Substitutions in a nanobody against an HTH merR-type domain-containing protein

A lone histidine marks the helical side of a site that otherwise mixes charged and aliphatic helix residues with an aspartate-rich loop. The target is an HTH merR-type domain-containing protein from Actinomycetes, possibly one domain of it, and the binder is a 126-residue nanobody. Structures and binding outcomes alike are predictions from a modeled interface, not measurements.

Target sequence: MDARFFDISDDTPVYVISVAAQLSGLHPQTLRQYDRLGLVSPGRTAGRGRLYSTRDIVLLREVQRLSQEHGINLAGIKRILELETENMRLHEEVTRLRGELAMLRALVRYELPPA

Starting nanobody: EVQLVESGGGLVQPGGSLRLSCAASGFMFVLYAMSWVRQAPGKGLEWIGRIALLGDTNYNPSLKSLVTISRDNSKNTLYLQMNSLRAEDTATYYCARGKPTGGGEYSYGIDGLDYWGQGTTVTVSS

The predicted pose of the binder on its target:
Amino acid sequence: MDARFFDISDDTPVYVISVAAQLSGLHPQTLRQYDRLGLVSPGRTAGRGRLYSTRDIVLLREVQRLSQEHGINLAGIKRILELETENMRLHEEVTRLRGELAMLRALVRYELPPA
Amino acid sequence: EVQLVESGGGLVQPGGSLRLSCAASGFMFVLYAMSWVRQAPGKGLEWIGRIALLGDTNYNPSLKSLVTISRDNSKNTLYLQMNSLRAEDTATYYCARGKPTGGGEYSYGIDGLDYWGQGTTVTVSS
């Protein structure tokens, strides 16, 4: 008998707004504001309204931390999250280009015999 | 680029304790579940445990009493505290990142891991 643990996906919307508010340390009105601004947007499941995932709760906590610790307004926080995503994409592209450059340098060295 | 760098390994006497660290960079650490895995010399990978986004932990039942996993999201650092170490705990210890979709089988615990550190070696000997 295989003993398997299967966790719920961090993206699965499972928490109603009252539980998400409690877990994030924010008021439900703040969660609604963040949804309206597109900063942290929960899923909807038939007949239940807003449902938040584990990932949404972590994002809510991070937004609160950035706001409280750094005094960054919500538009700025939204931009920070967008820039983090773009930063990851750019790092992947730099890695790809460095690999291509290394290959091209090897080809040039091969075609120019050592002195 | 995603980097995971383990540290804190070394020589320790039987019965001793050791705390390993894993410094993470190149990704939003707070958004990922993290795991520890070890490999004893000449043996396969053994999943130690994981810590989820909200701090909940799951451990290999055979190791549960010996280890504690924690994370400090403000420092992008994952920790493994090991106590009452034995010679059979001699291994290379790896930090690994969980895939973004979460969830996996804990009996082997490794199928859901997408990036791994270089490892840090722990030697338990008298």

Numbering runs sequentially along each chain, not by an antibody scheme. Each mutant is built on the best design so far, the incumbent, and all substitutions are in the binder.

Mutant 1. For the binder carrying p.Leu53Val, predicted association with the target is disfavored relative to the starting design. This CDR2 side chain becomes shorter and β-branched, but neither version docks convincingly, so contacts cannot explain the loss.

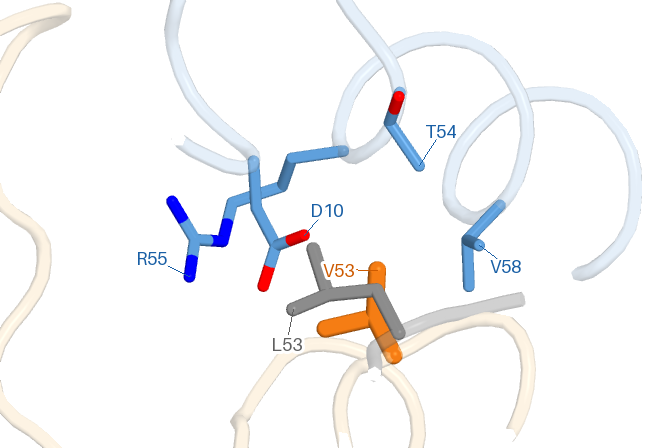
The p.Leu53Val substitution, with the old side chain gray, the new one orange, and target Asp10, Thr54, Arg55 and Val58 blue. The close-ups each come from a single predicted structure, whose polar contacts are dashed; the discussion ignores those that don't recur across predictions.

Mutant 2. With p.Arg50Leu, p.Leu53Val and p.Ser107Ile, predicted affinity worsens. CDR2 loses a positive charge and CDR3 gains a hydrophobic side chain. There is still no reliable pose to interpret, and the starting design stays.

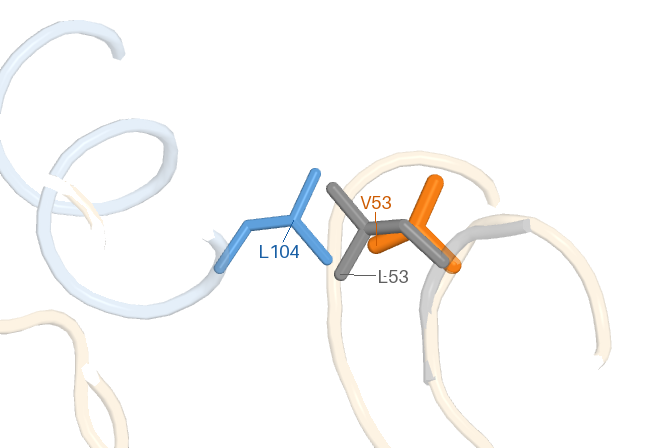
The p.Leu53Val substitution with target Leu104, the old binder laid onto the new pose.

Mutant 3. Modeled binding by the p.Glu105Tyr variant surpasses that of the incumbent. A credible pose emerges, with CDR3 Tyr105 lying against target Phe6. The aromatic contact probably helps, as may removing a carboxylate near the target's acidic loop. This mutant becomes the incumbent.

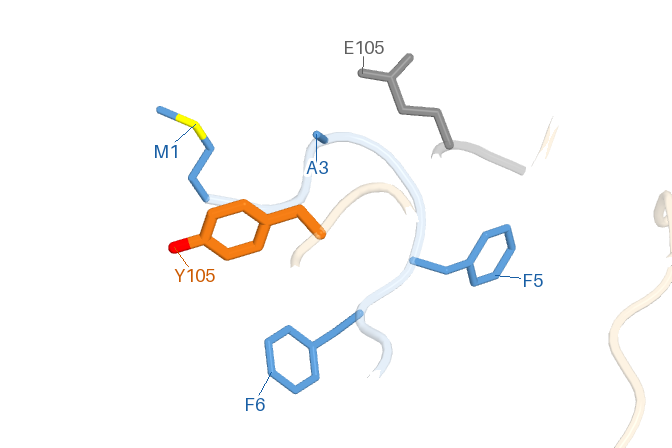
The p.Glu105Tyr substitution with target Met1, Ala3, Phe5 and Phe6, the old binder laid onto the new pose.

Mutant 4. For p.Arg50Tyr, computed association is disfavored relative to the incumbent. Arg50 in CDR2 forms a salt bridge with target Asp7, which a neutral tyrosine cannot replace. The mutant's placement is uncertain, suggesting that the charge pair matters in this background.

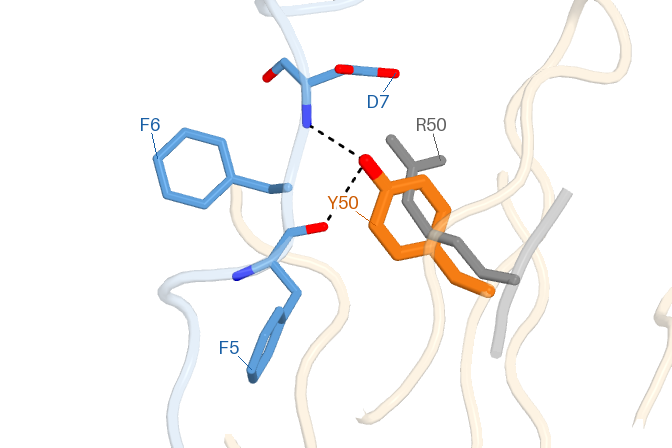
The p.Arg50Tyr substitution with target Phe5, Phe6 and Asp7.

Mutant 5. With p.Val30Ser, p.Tyr32Ala, p.Gly103Leu and p.Gly104Leu, predicted affinity worsens sharply. In the incumbent's CDR1, Val30 rests on target Val58 and Glu62, and Tyr32 grazes target Met88. In CDR3, Gly103 skims target Asp7, Ile8 and Ser9, while Gly104 shares a main-chain hydrogen bond with that Asp7. The mutant has no dependable pose. Lost CDR1 packing or a crowded glycine turn could each be responsible.

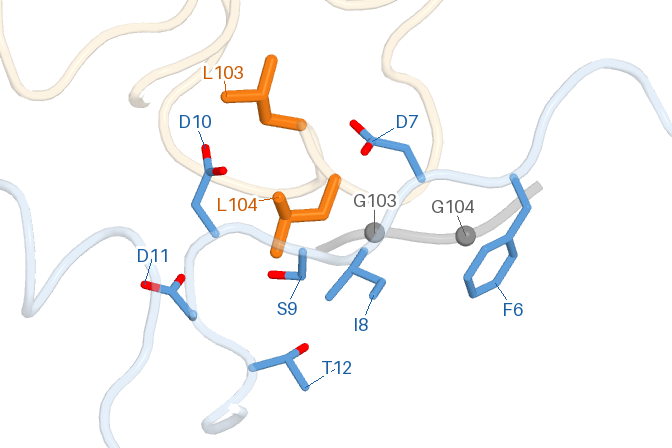
The p.Gly104Leu and p.Gly103Leu substitutions laid onto the earlier pose, with target Phe6 through Thr12.

Mutant 6. Modeled binding by the variant with p.Gly102Gln, p.Gly103Asn and p.Tyr105His trails that of the incumbent. Both glycines lightly contact target Ser9, and Tyr105 supplies the ring against target Phe6. Docking becomes uncertain, perhaps because even polar side chains hinder the turn, or because histidine is a poorer partner for phenylalanine.

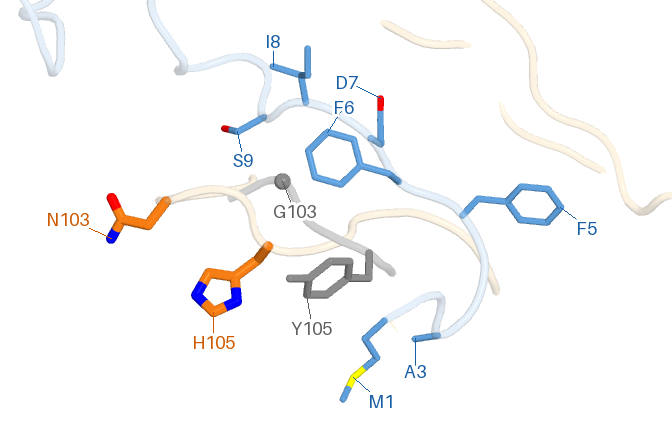
The p.Tyr105His and p.Gly103Asn substitutions laid onto the earlier pose, with target Phe5 through Ser9.

Mutant 7. For the binder carrying p.Asn58Ala, p.Gly103Leu, p.Gly104Val and p.Ser107Tyr, predicted association is strongly disfavored. Binder Asn58 and Ser107 have no consistent target contact to lose, so suspicion for the unresolved pose falls on the glycines beside target Asp7. Branched residues may resist the backbone angles needed there.

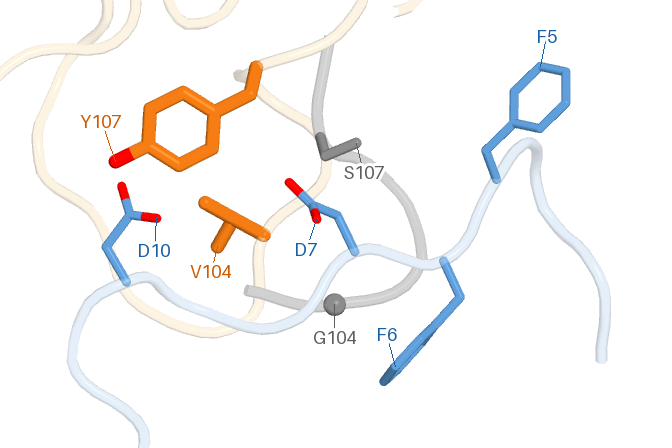
The p.Ser107Tyr and p.Gly104Val substitutions laid onto the earlier pose, with target Phe5, Phe6, Asp7 and Asp10.

Mutant 8. With p.Met28Leu, p.Leu53Ala and p.Gly103Leu, computed affinity worsens greatly. Met28 in CDR1 leans on target Glu84, and Leu53 covers target Asp10, Thr54 and Val58. Alanine would give up much of that cover, but with three changes and no trustworthy pose, the loss cannot be assigned to one.

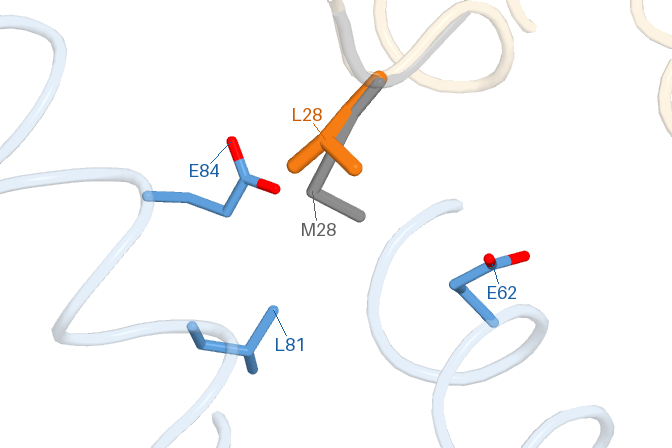
The p.Met28Leu substitution laid onto the earlier pose, with target Glu62, Leu81 and Glu84.

Mutant 9. Predicted binding by the variant with p.Gly103Leu, p.Gly104Asn and p.Ser107Tyr trails that of the incumbent. The glycines that meet target Asp7 are again replaced, and docking is again unresolved. Asparagine tolerates glycine-like backbone angles, which might explain a smaller loss than in mutant 7, although that mutant also changes binder Asn58.

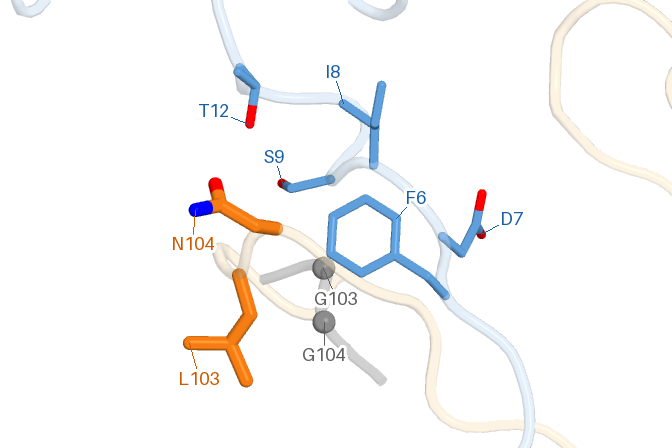
The p.Gly104Asn and p.Gly103Leu substitutions laid onto the earlier pose, with target Phe6 through Ser9 and Thr12.

Mutant 10. For p.Val30Lys, modeled association is strongly disfavored relative to the incumbent. Valine fits against target Val58 and Glu62, whereas the lysine mutant cannot be placed reliably. Despite the neighboring acid, this spot seems to suit a compact hydrophobic group. Repulsion from target Arg65 may contribute.

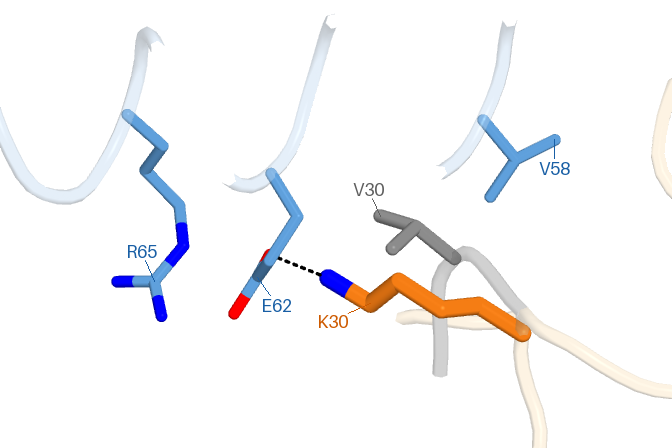
The p.Val30Lys substitution with target Val58, Glu62 and Arg65.

Mutant 11. With p.Met28Arg, p.Tyr106Phe and p.Ser107Arg, predicted affinity improves greatly. Where methionine only lies against target Glu84, Arg28 forms salt bridges with both Glu62 and Glu84, though it comes close to the like charge of target Arg65. Tyr106 pairs its backbone with target Phe5; Phe106 instead pairs with target Asp7 and lies along Asp7, Ile8 and Ser9. Arg107 reaches target Met1 and Phe6, which serine does not. The pose shifts: binder Arg50 trades target Asp7 for Asp10, Gly104 loses its bond to target Asp7, and binder Leu31 and Leu53 pick up target Val58 and Arg55, respectively. The double salt bridge is an attractive explanation, but no substitution is isolated. All three carry forward.

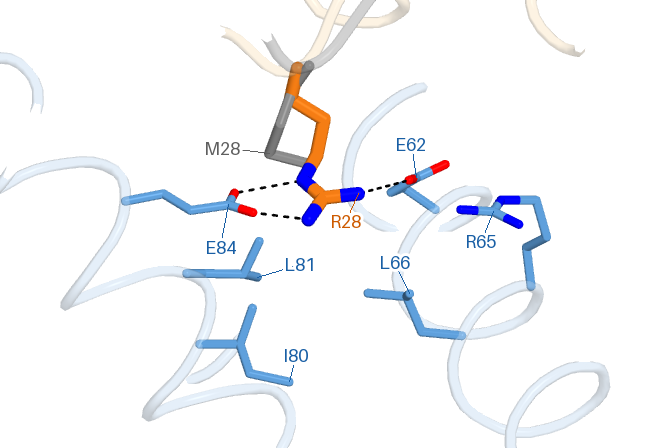
The p.Met28Arg substitution with target Glu62, Arg65, Leu66, Ile80, Leu81 and Glu84.

Mutant 12. Computed binding by the p.Phe106Asn variant trails that of the incumbent. Asn106 keeps the main-chain bond to target Asp7, but its packing shrinks to target Ser9 alone, which plausibly explains the loss. Binder Gly102 also loses a hydrogen bond to that serine, while binder Glu1 gains contact with target His91.

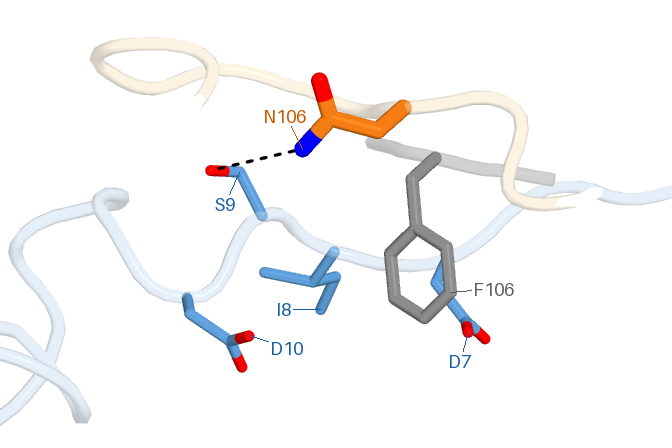
The p.Phe106Asn substitution with target Asp7, Ile8, Ser9 and Asp10.

Mutant 13. For the binder carrying p.Arg28Glu, p.Tyr32Ala, p.Leu53Ile and p.Pro100Gly, predicted association is strongly disfavored. No convincing pose remains. A carboxylate between target Glu62 and Glu84 would turn attraction into repulsion, but the other three replaced residues all touch target Arg55, so charge reversal may not be the whole cause.

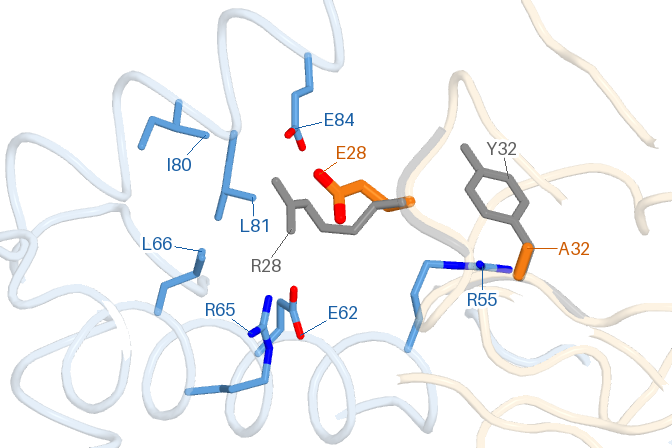
The p.Arg28Glu and p.Tyr32Ala substitutions laid onto the earlier pose, with target Arg55, Glu62, Arg65 and Glu84.

Mutant 14. With p.Arg50Lys, p.Arg97Val, p.Gly98Asp and p.Phe106Asn, modeled affinity improves. Asn106 retains the main-chain bond and packing with target Asp7, and adds hydrogen bonds to that residue and the backbone of target Ile8. Lys50 gives up the salt bridge to target Asp10, Val97 loses a glancing contact with target Met88, and Asp98, like the glycine before it, has no steady target partner. Elsewhere, framework Val2 settles on target Met88 and His91, and Tyr32 closes onto that methionine. Binder Gly102, Arg107 and Tyr108 lose contacts with target Ser9, Phe6 and Phe5, respectively. Since Asn106 alone fares worse in mutant 12, its companions probably change how the loops sit. All four enter the incumbent.

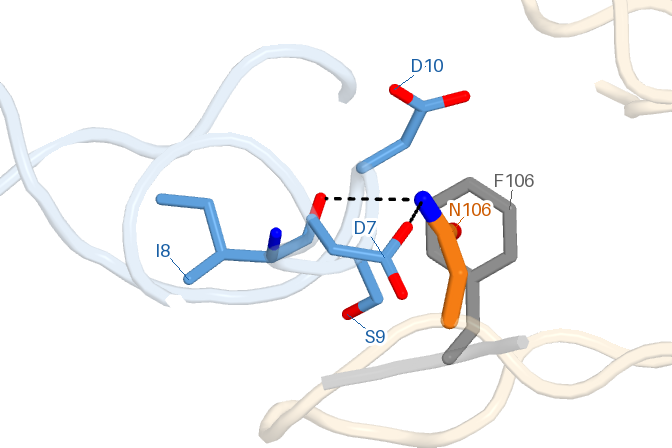
The p.Phe106Asn substitution in mutant 14, with target Asp7 through Asp10.

Mutant 15. Predicted binding by the variant with p.Arg28Leu, p.Gly103Leu and p.Asn106Tyr falls far behind that of the incumbent. Leu28 touches target Glu84 but forms neither salt bridge. Leu103 loses the glycine's backbone bond to target Ser9, and Tyr106 leaves target Asp7 and Ile8 for Ser9 and Asp10. Binder Val2, Pro100 and Thr101 also shed contacts. A new salt bridge from Lys50 to target Asp7 apparently cannot offset losses on both helices and loop.

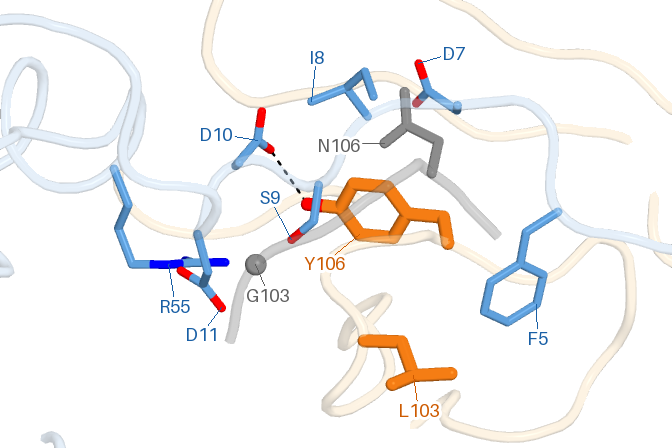
The p.Asn106Tyr and p.Gly103Leu substitutions with target Phe5, Asp7 through Asp11, and Arg55.

Mutant 16. For the binder carrying p.Arg28Leu, p.Leu53Ala, p.Gly103Leu and p.Gly104Ile, computed association is strongly disfavored. These changes remove the doubly bridging arginine and the leucine covering target Asp10, Arg55 and Val58. They also add bulk where both glycine backbones bond to target Ser9, and Gly104 to target Thr12. Any of them could explain why docking becomes unreliable.

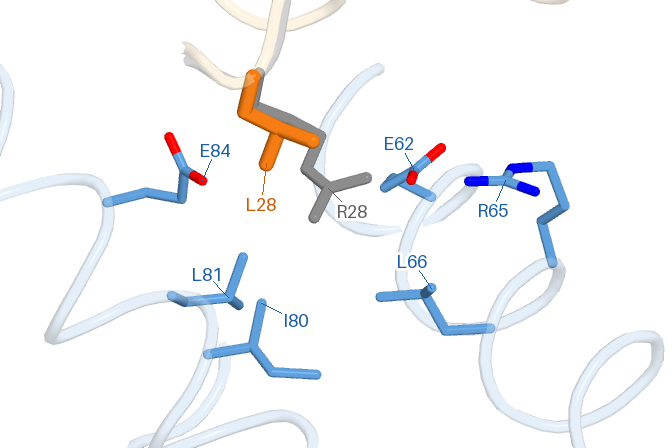
The p.Arg28Leu substitution with target Glu62, Arg65, Leu81 and Glu84.

Mutant 17. With p.Ala52Lys, p.Thr101His and p.Asn106Ser, predicted affinity is roughly maintained. Ala52 merely brushes target Asp10, whereas Lys52 lies against it, forms a salt bridge with target Asp7 and bonds to the backbone of target Ile8. However, His101 loses threonine's hydrogen bonds to target Ser9 and Asp11, and Ser106 keeps only the packing and main-chain bond with target Asp7. Binder Pro100, Gly102 and Gly104 lose contacts too. Gains and losses seem to cancel, and the incumbent stays.

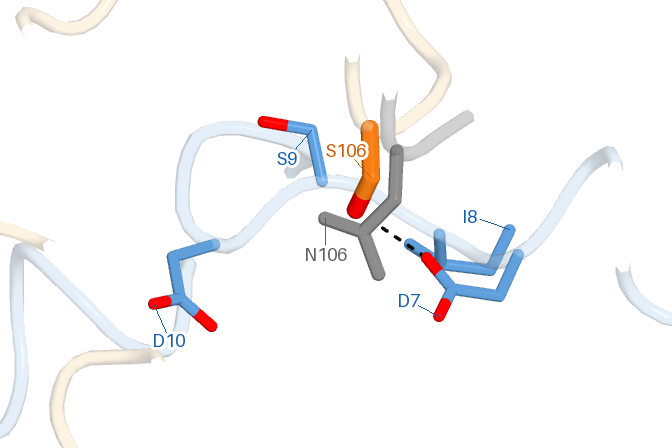
The p.Asn106Ser substitution with target Asp7, Ile8, Ser9 and Asp10.

The best design is mutant 14, which differs from the start by p.Met28Arg, p.Arg50Lys, p.Arg97Val, p.Gly98Asp, p.Glu105Tyr, p.Tyr106Asn and p.Ser107Arg. It is predicted to bind far better than the start, with moderate confidence in the interface.

Final nanobody: EVQLVESGGGLVQPGGSLRLSCAASGFRFVLYAMSWVRQAPGKGLEWIGKIALLGDTNYNPSLKSLVTISRDNSKNTLYLQMNSLRAEDTATYYCAVDKPTGGGYNRYGIDGLDYWGQGTTVTVSS

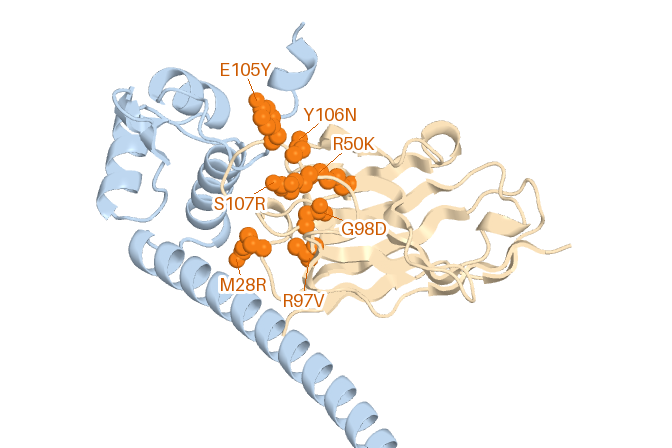
The final complex, with the target pale blue, the binder pale orange, and side chains that differ from the start as orange spheres.

On the target's helices, the predictions favor an arginine at binder position 28, between target Glu62 and Glu84. They favor aliphatic side chains around target Val58, supplied by binder Val30 and Leu53 alongside the untested Leu31 and Leu54. Hydrophobic and aromatic binder residues Val2, Phe27, Tyr32 and Tyr115 cover target Met88 and His91.

Along the target's loop from Asp7 to Thr12, they favor close hydrogen bonding from binder Thr101 and glycines 102 to 104, followed by tyrosine rather than glutamate at 105. Binder position 106 pairs its backbone with target Asp7, and its best side chain appears to depend on the surrounding sequence. The clearest thing to avoid is lysine at binder position 30. The predictions also disfavor an acid or leucine at 28, alanine at 53 and bulk in the glycine turn, although those changes appear only in combinations.